Client: My target is a bacterial ester cyclase: MTSDSEYNKALVRAHYEATANHFDPPAIDDQVGEDFFDHAAGARLGPEGVKRHIQGMKVVFPDLRVTIEDIIAEGDRVAVRARWQGTHSADFRGIPASHERIEFTGMVFWRIADGKIRERWASVDLLGPLKEAAEV

The starting minibinder is: MRRRSELSEEEREEAARLFRERVGSGSLEAALYLVRSAIDRAFEEEDEDYTIEDAVDAAEEEMEEAEGYL

Predicted complex (target, then binder):
């Protein structure tokens, strides 16, 4: 139904606001299923794992922001094409902090059930831009 | 009985020092969130030998794995 598709897109938009754009633990608790599994991490995260993982990214990028470029939904799936920006502020994956503004892009696929986020698949090109910024 | 961990001023300073030695700079607020989370998990697991250094190690590991959540 179109109302389910609109609800699912709104949930995913709100989730990006509660994680990357602002850190909002109560909102994350409402949005994320206890059994949430992130295939990119290879692990069941649940709401607590989501909070830890986004804070991990904010160690590196304290000013992290996400802009959704495209978002589509069909059935219980939401697909997002997005752009992230942040200042590379900590040593990460063997790459010394460059203190440069980094932009990276990716695609994320979400499964929604019972009004909550249940699964995530993602392909995000983070390391390429980081390595390029650190080359001086 | 130990409550949910709150870092003493000395513990916060030690965690901050160790964390910066490992990663240079970055958000201390986010790093301390991860340190507290690690301590809470160790408390729930009744790990009596868990140190601030162990929590900082766990926080760094979590940071390195977080790439997957964007």
């Amino acid at each position: 139904m179109t109302s389910d598709s609109e609800y699912n897109k709104a949930l995913v938009r709100a989730h990006y606001e509660a994680t990357a754009n602002h850190f909002d633990p109560p909102a994350i608790d409402d949005q994320v299923g206890e059994d949430f599994f992130d295939h990119a991490a290879g692990a069941r995260l649940g709401p607590e794992g989501v909070k830890r993982h986004i804070q991990g990214m904010k160690v590196v990028f304290p000013d992290l922001r996400v802009t959704i470029e495209d978002i589509i939904a069909e059935g219980d799936r939401v697909a997002v094409r997005a752009r992230w920006q942040g200042t590379h502020s900590a040593d990460f994956r063997g790459i010394p902090a460059s203190h440069e503004r980094i932009e990276f892009t990716g695609m994320v696929f979400w499964r929604i059930a019972d009004g909550k986020i249940r699964e995530r698949w993602a392909s995000v090109d983070l390391l390429g831009p980081l390595k390029e910024a650190a080359e001086v | 009985m130990r409550r949910r961990s709150e870092l003493s001023e000395e513990e916060r300073e030690e965690a901050a020092r160790l964390f910066r030695e490992r990663v240079g700079s970055g958000s201390l607020e986010a790093a301390l969130y991860l340190v507290r989370s690690a301590i809470d998990r160790a408390f729930e697991e009744e790990d009596e030998d868990y140190t601030i250094e162990d929590a900082v190690d766990a926080a760094e590991e979590e940071m390195e794995e977080a790439e997957g959540y964007l």

Where does it sit?

Consultant: Against the target helix spanning Arg52 to Val60 and the loop around Phe92, with its tail reaching toward Trp84 and Arg120. All structures and binding effects here are computed, not measured.

Client: What does A31V + S37T + M63F do?

Consultant: Predicted affinity decreases sharply. Binder Val31 and Phe63 gain packing on target Val59 and Phe92, and Thr37 keeps its contact, but the binder's loop loses backbone hydrogen bonds to target Ser89 and Val59. Added bulk may displace it.

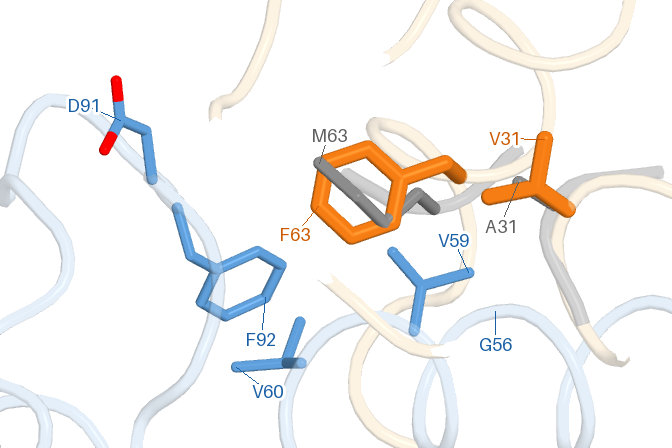
M63F and A31V near target Val59 and Phe92, with old side chains gray, new ones orange and target residues blue. These views use one predicted model apiece and draw its polar contacts as dashes; some don't hold up in repeat predictions, and the text doesn't count them.

Client: And G24A + L34V + S37I?

Consultant: That is expected to hurt badly, and no reliable pose emerges. Binder Leu34 and Ser37 originally rest on target Arg52; their beta-branched replacements may suit the helix poorly.

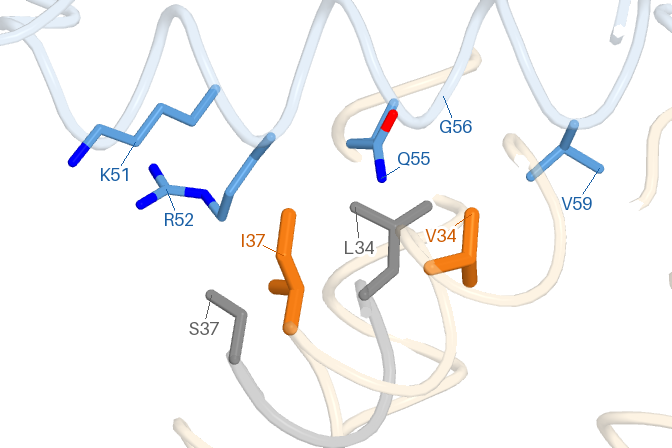
L34V and S37I laid onto the baseline pose, near target Arg52 and Gln55.

Client: What about A30S + E62D + E65A?

Consultant: The modelled interaction gets stronger, making this variant the baseline. Binder Ser30 keeps alanine's packing and adds a hydrogen bond to target Gln55, whose amide suits a hydroxyl. Binder Asp62 retains the salt bridge to target Arg52 but drops a hydrogen bond to His53, which binder Ala65 only grazes. No substitution can be credited alone.

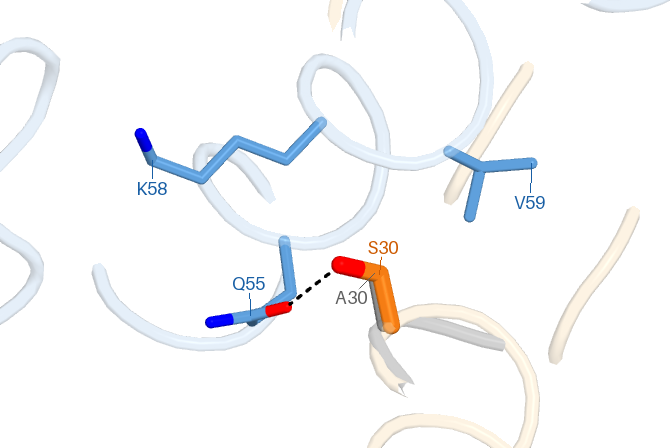
A30S beside target Gln55, Lys58 and Val59.

Client: How does G24N + S27V + S30N compare?

Consultant: It weakens the modelled interaction greatly. Binder Asn30 still bonds to target Gln55, but Asn24 finds no stable partner and Val27 loses the backbone bond to target Val59. Bonds to target Ser89 also vanish, suggesting a distorted binder loop.

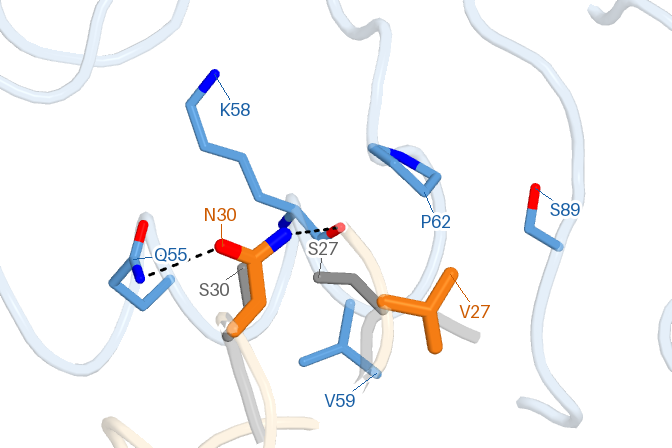
S30N and S27V near target Gln55, Val59 and Pro62.

Client: And R22A + L34G + D62G + A66V?

Consultant: Predicted affinity falls steeply, with no dependable placement. The glycines remove side chains that meet target Arg52, and binder Val66 may crowd the spot against target Gly56.

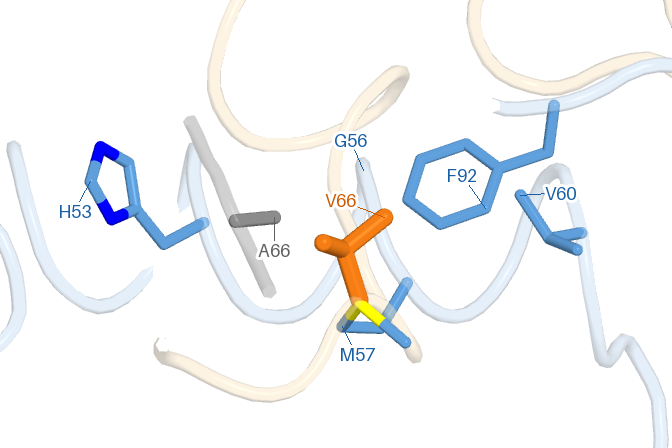
A66V laid onto the baseline pose, near target His53, Gly56 and Met57.

Client: What happens with L34P + R41Q + E67Q + G68A?

Consultant: This variant is expected to hurt severely, and its pose is uncertain. Proline probably disrupts the binder's second helix, while Gln67 lacks the charge that pairs with target Arg93.

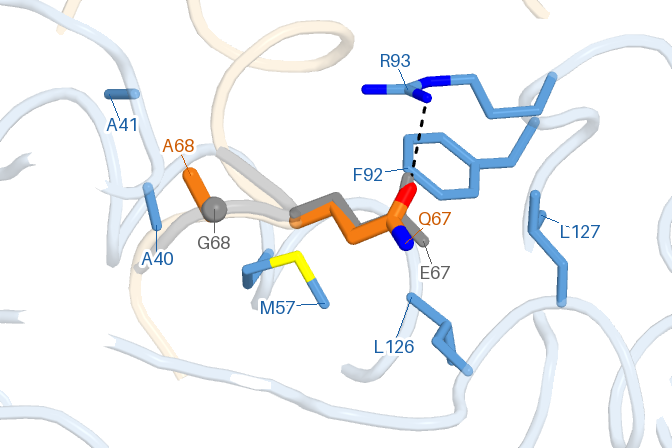
E67Q and G68A near target Ala40, Phe92 and Arg93.

Client: How about S25G + D47I + A66G + G68S?

Consultant: Predicted affinity increases, and this becomes the baseline. Binder Ser68 keeps the backbone bond to target Arg120, adding a hydrogen bond to His53 and packing on Ala40 and Ala41. Binder Gly25 and Gly66 give up contacts, and Ile47 has no lasting one. Binder Ala65 now engages target His53, so the helix may settle closer.

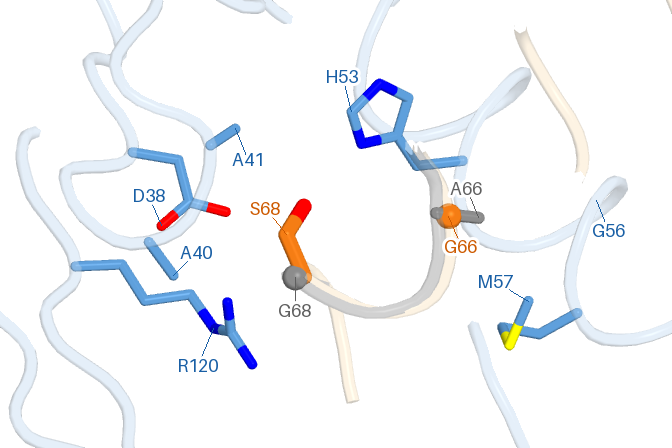
G68S and A66G near target Ala40, Ala41 and His53.

Client: What does S30Q + Y33F + E67W give?

Consultant: A weaker modelled interaction. Binder Phe33 preserves tyrosine's packing, but Gln30 loses the hydrogen bond to target Gln55, and binder Trp67 trades the salt bridge with target Arg93 for packing. Those polar losses are plausible causes.

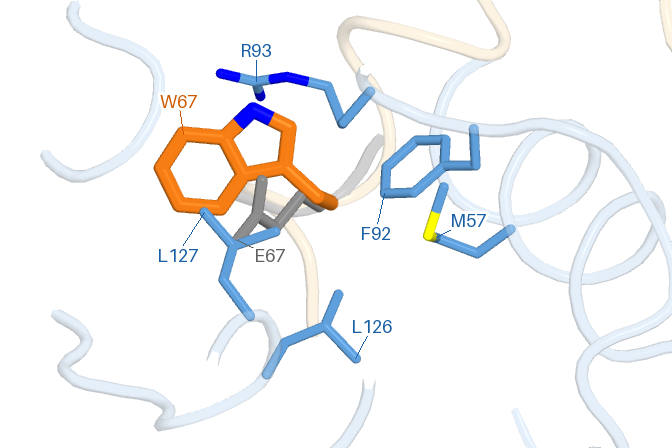
E67W beside target Met57, Phe92 and Arg93.

Client: And A31S + Y33E + D62F?

Consultant: Predicted affinity drops a long way. Binder Glu33 loses the ring's contacts with target Phe23 and Lys51, and binder Phe62 touches target Arg52 without pairing with its charge. Binder Ser31 stays peripheral.

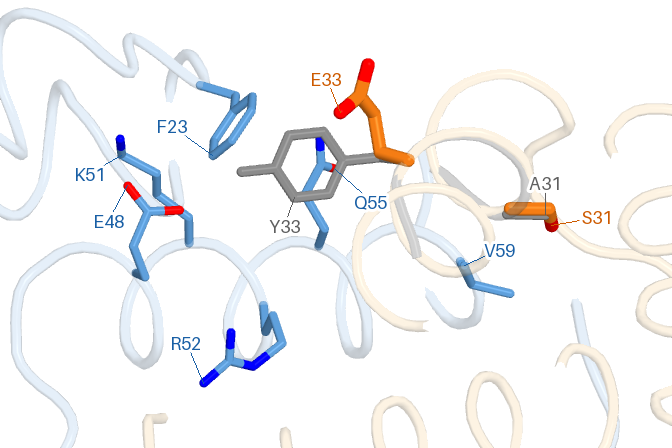
Y33E and A31S near target Phe23, Lys51 and Val59.

Client: What of S30P + L34E + M63L + S68E?

Consultant: The modelled interaction gets much weaker. Binder Glu68 gains a salt bridge to target Arg93 but abandons Ala40, Ala41 and His53. Binder Leu63 loses target Val59 and Val60, and binder Pro30 loses the bond to target Gln55. A new hydrogen bond from binder Glu34 apparently cannot compensate.

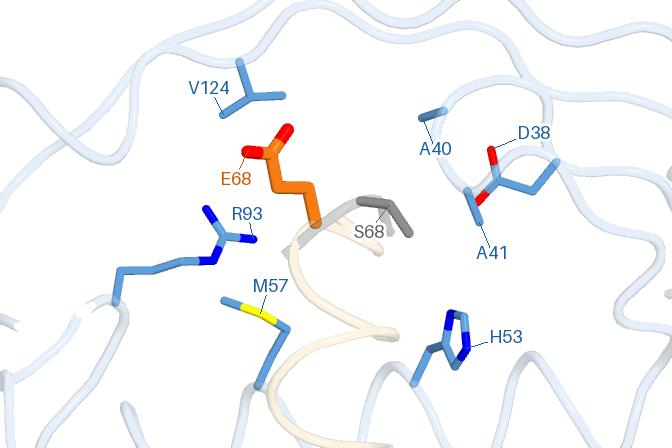
S68E near target Ala40, His53 and Arg93.

Client: How does V23I + A31K + R41E + L70F fare?

Consultant: It is expected to hurt greatly. Yet binder Phe70 reaches more of the target's hydrophobic pocket, and Glu41 removes a like charge beside target Arg52. Binder Lys31 gains packing on target Val59, while binder Phe19, Ile23, Met63 and Ala65 lose contacts. This mixed picture doesn't explain so large a decline.

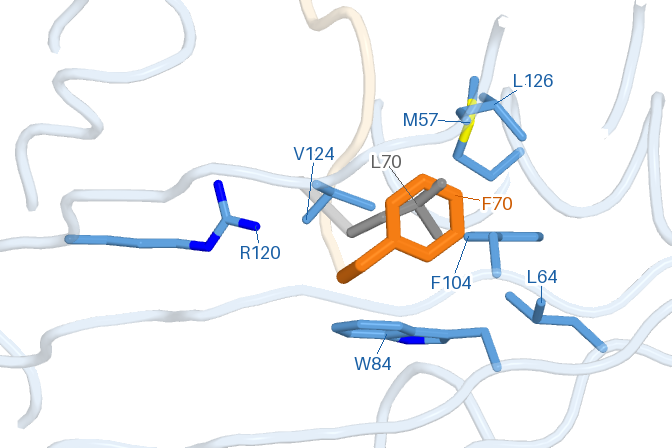
L70F among target Met57, Trp84 and Phe104.

Client: And S27V + A65V + Y69F + L70S?

Consultant: There is a large decrease in predicted affinity. Binder Ser70 largely vacates the pocket around target Trp84. Binder Phe69 shifts into it, leaving tyrosine's site and its hydrogen bond to target His15. Both valines keep their packing, so the rearranged tail seems the likelier cause.

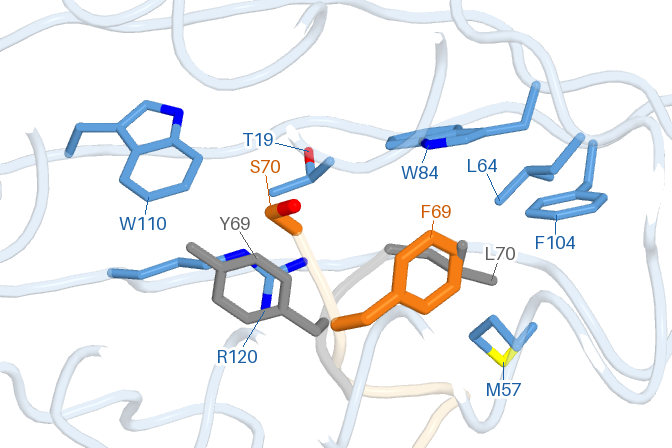
Y69F and L70S near target Met57, Trp84 and Trp110.

Client: What about V23D + R41M + L70M?

Consultant: Predicted affinity is essentially unchanged, so the baseline stays. Binder Met70, flexible and hydrophobic, fills leucine's pocket. Binder Asp23 keeps the backbone bond to target Asp91, and binder Met41 meets target Arg52 without repulsion. Contacts lost elsewhere may offset any benefit.

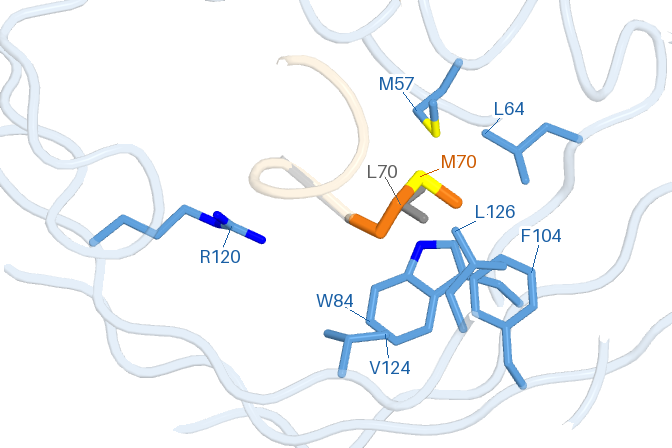
L70M among target Leu64, Trp84 and Val124.

Client: And G24N + S37H + G66Y + Y69E?

Consultant: The modelled interaction weakens markedly. Binder Glu69 forfeits tyrosine's extensive packing and puts a negative charge near target Asp38. That probably outweighs the new hydrogen bonds from binder Asn24 and His37 and the packing from Tyr66.

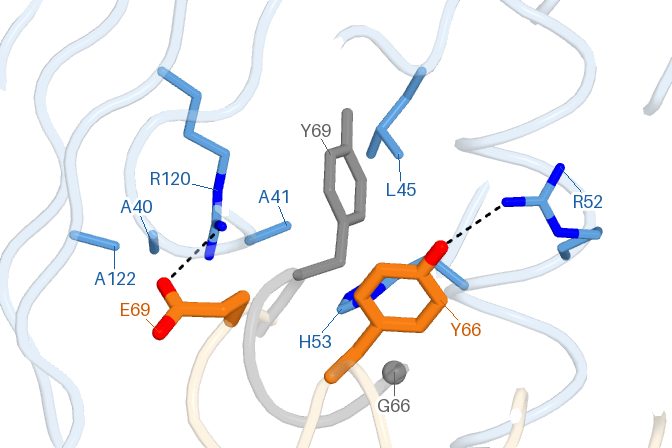
Y69E and G66Y near target Leu45, His53 and Arg120.

Client: What does G24Y + S27W + S37D + A65H do?

Consultant: It is expected to hurt considerably, although both aromatics add packing. Binder Asp37 pairs with target Arg52 but sits near the like-charged Glu48, while binder Asp62 loses its salt bridge and His65 its packing. The two aspartates may compete for one arginine.

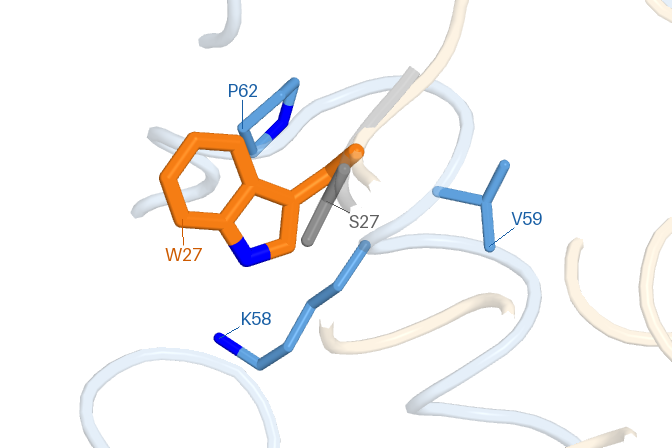
S27W beside target Lys58, Val59 and Pro62.

Client: And G25N + E64V + L70W?

Consultant: Predicted affinity decreases substantially. Binder Val64 loses the salt bridge and backbone bond to target Arg93, while binder Asn25 remains marginal. Binder Trp70 occupies the pocket but loses target Phe104; its bulk may shift the helix, since hydrogen bonds to target His53 disappear.

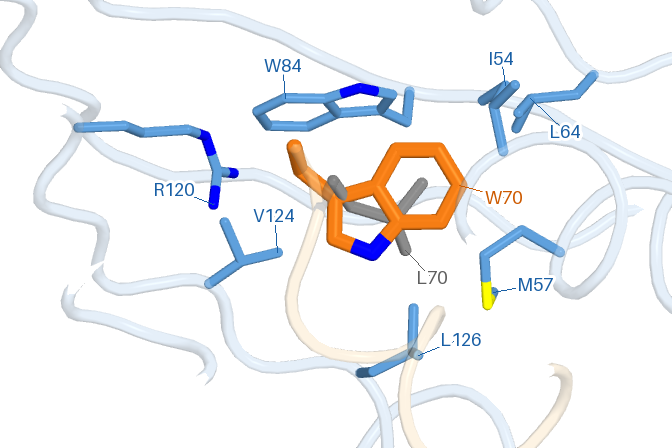
L70W among target Met57, Leu64 and Trp84.

Client: Which design comes out best overall?

Consultant: The one carrying A30S + E62D + E65A and S25G + D47I + A66G + G68S. Its predicted affinity exceeds the starting design's, and its interface is confidently modelled: MRRRSELSEEEREEAARLFRERVGGGSLESALYLVRSAIDRAFEEEIEDYTIEDAVDAAEEDMEAGESYL

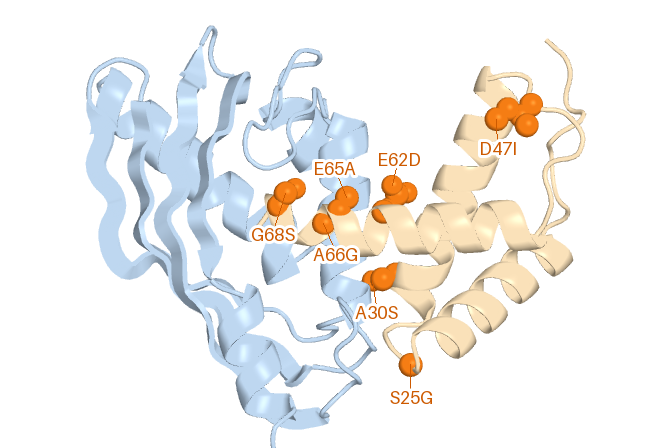
The final complex, with the target pale blue, the binder pale orange and side chains that differ from the start as orange spheres.

Client: So what does this target want from a binder?

Consultant: The predictions favor a tail with tyrosine at 69, hydrogen bonded to target His15, and a medium hydrophobic residue, leucine or methionine, at 70. They favor acids at binder positions 62, 64 and 67, facing target Arg52 and Arg93, and small hydroxyl side chains at 30 and 68 for target Gln55 and His53. Binder Tyr33, Leu34 and Met63 supply packing along the target helix, and position 66 stays small.

They disfavor prolines in the binder's second helix, acids replacing its interface tyrosines, large aromatics at 70, and changes that disturb its loop's backbone bonds to target Val59 and Ser89. Because every variant combines substitutions, each of these preferences is an inference.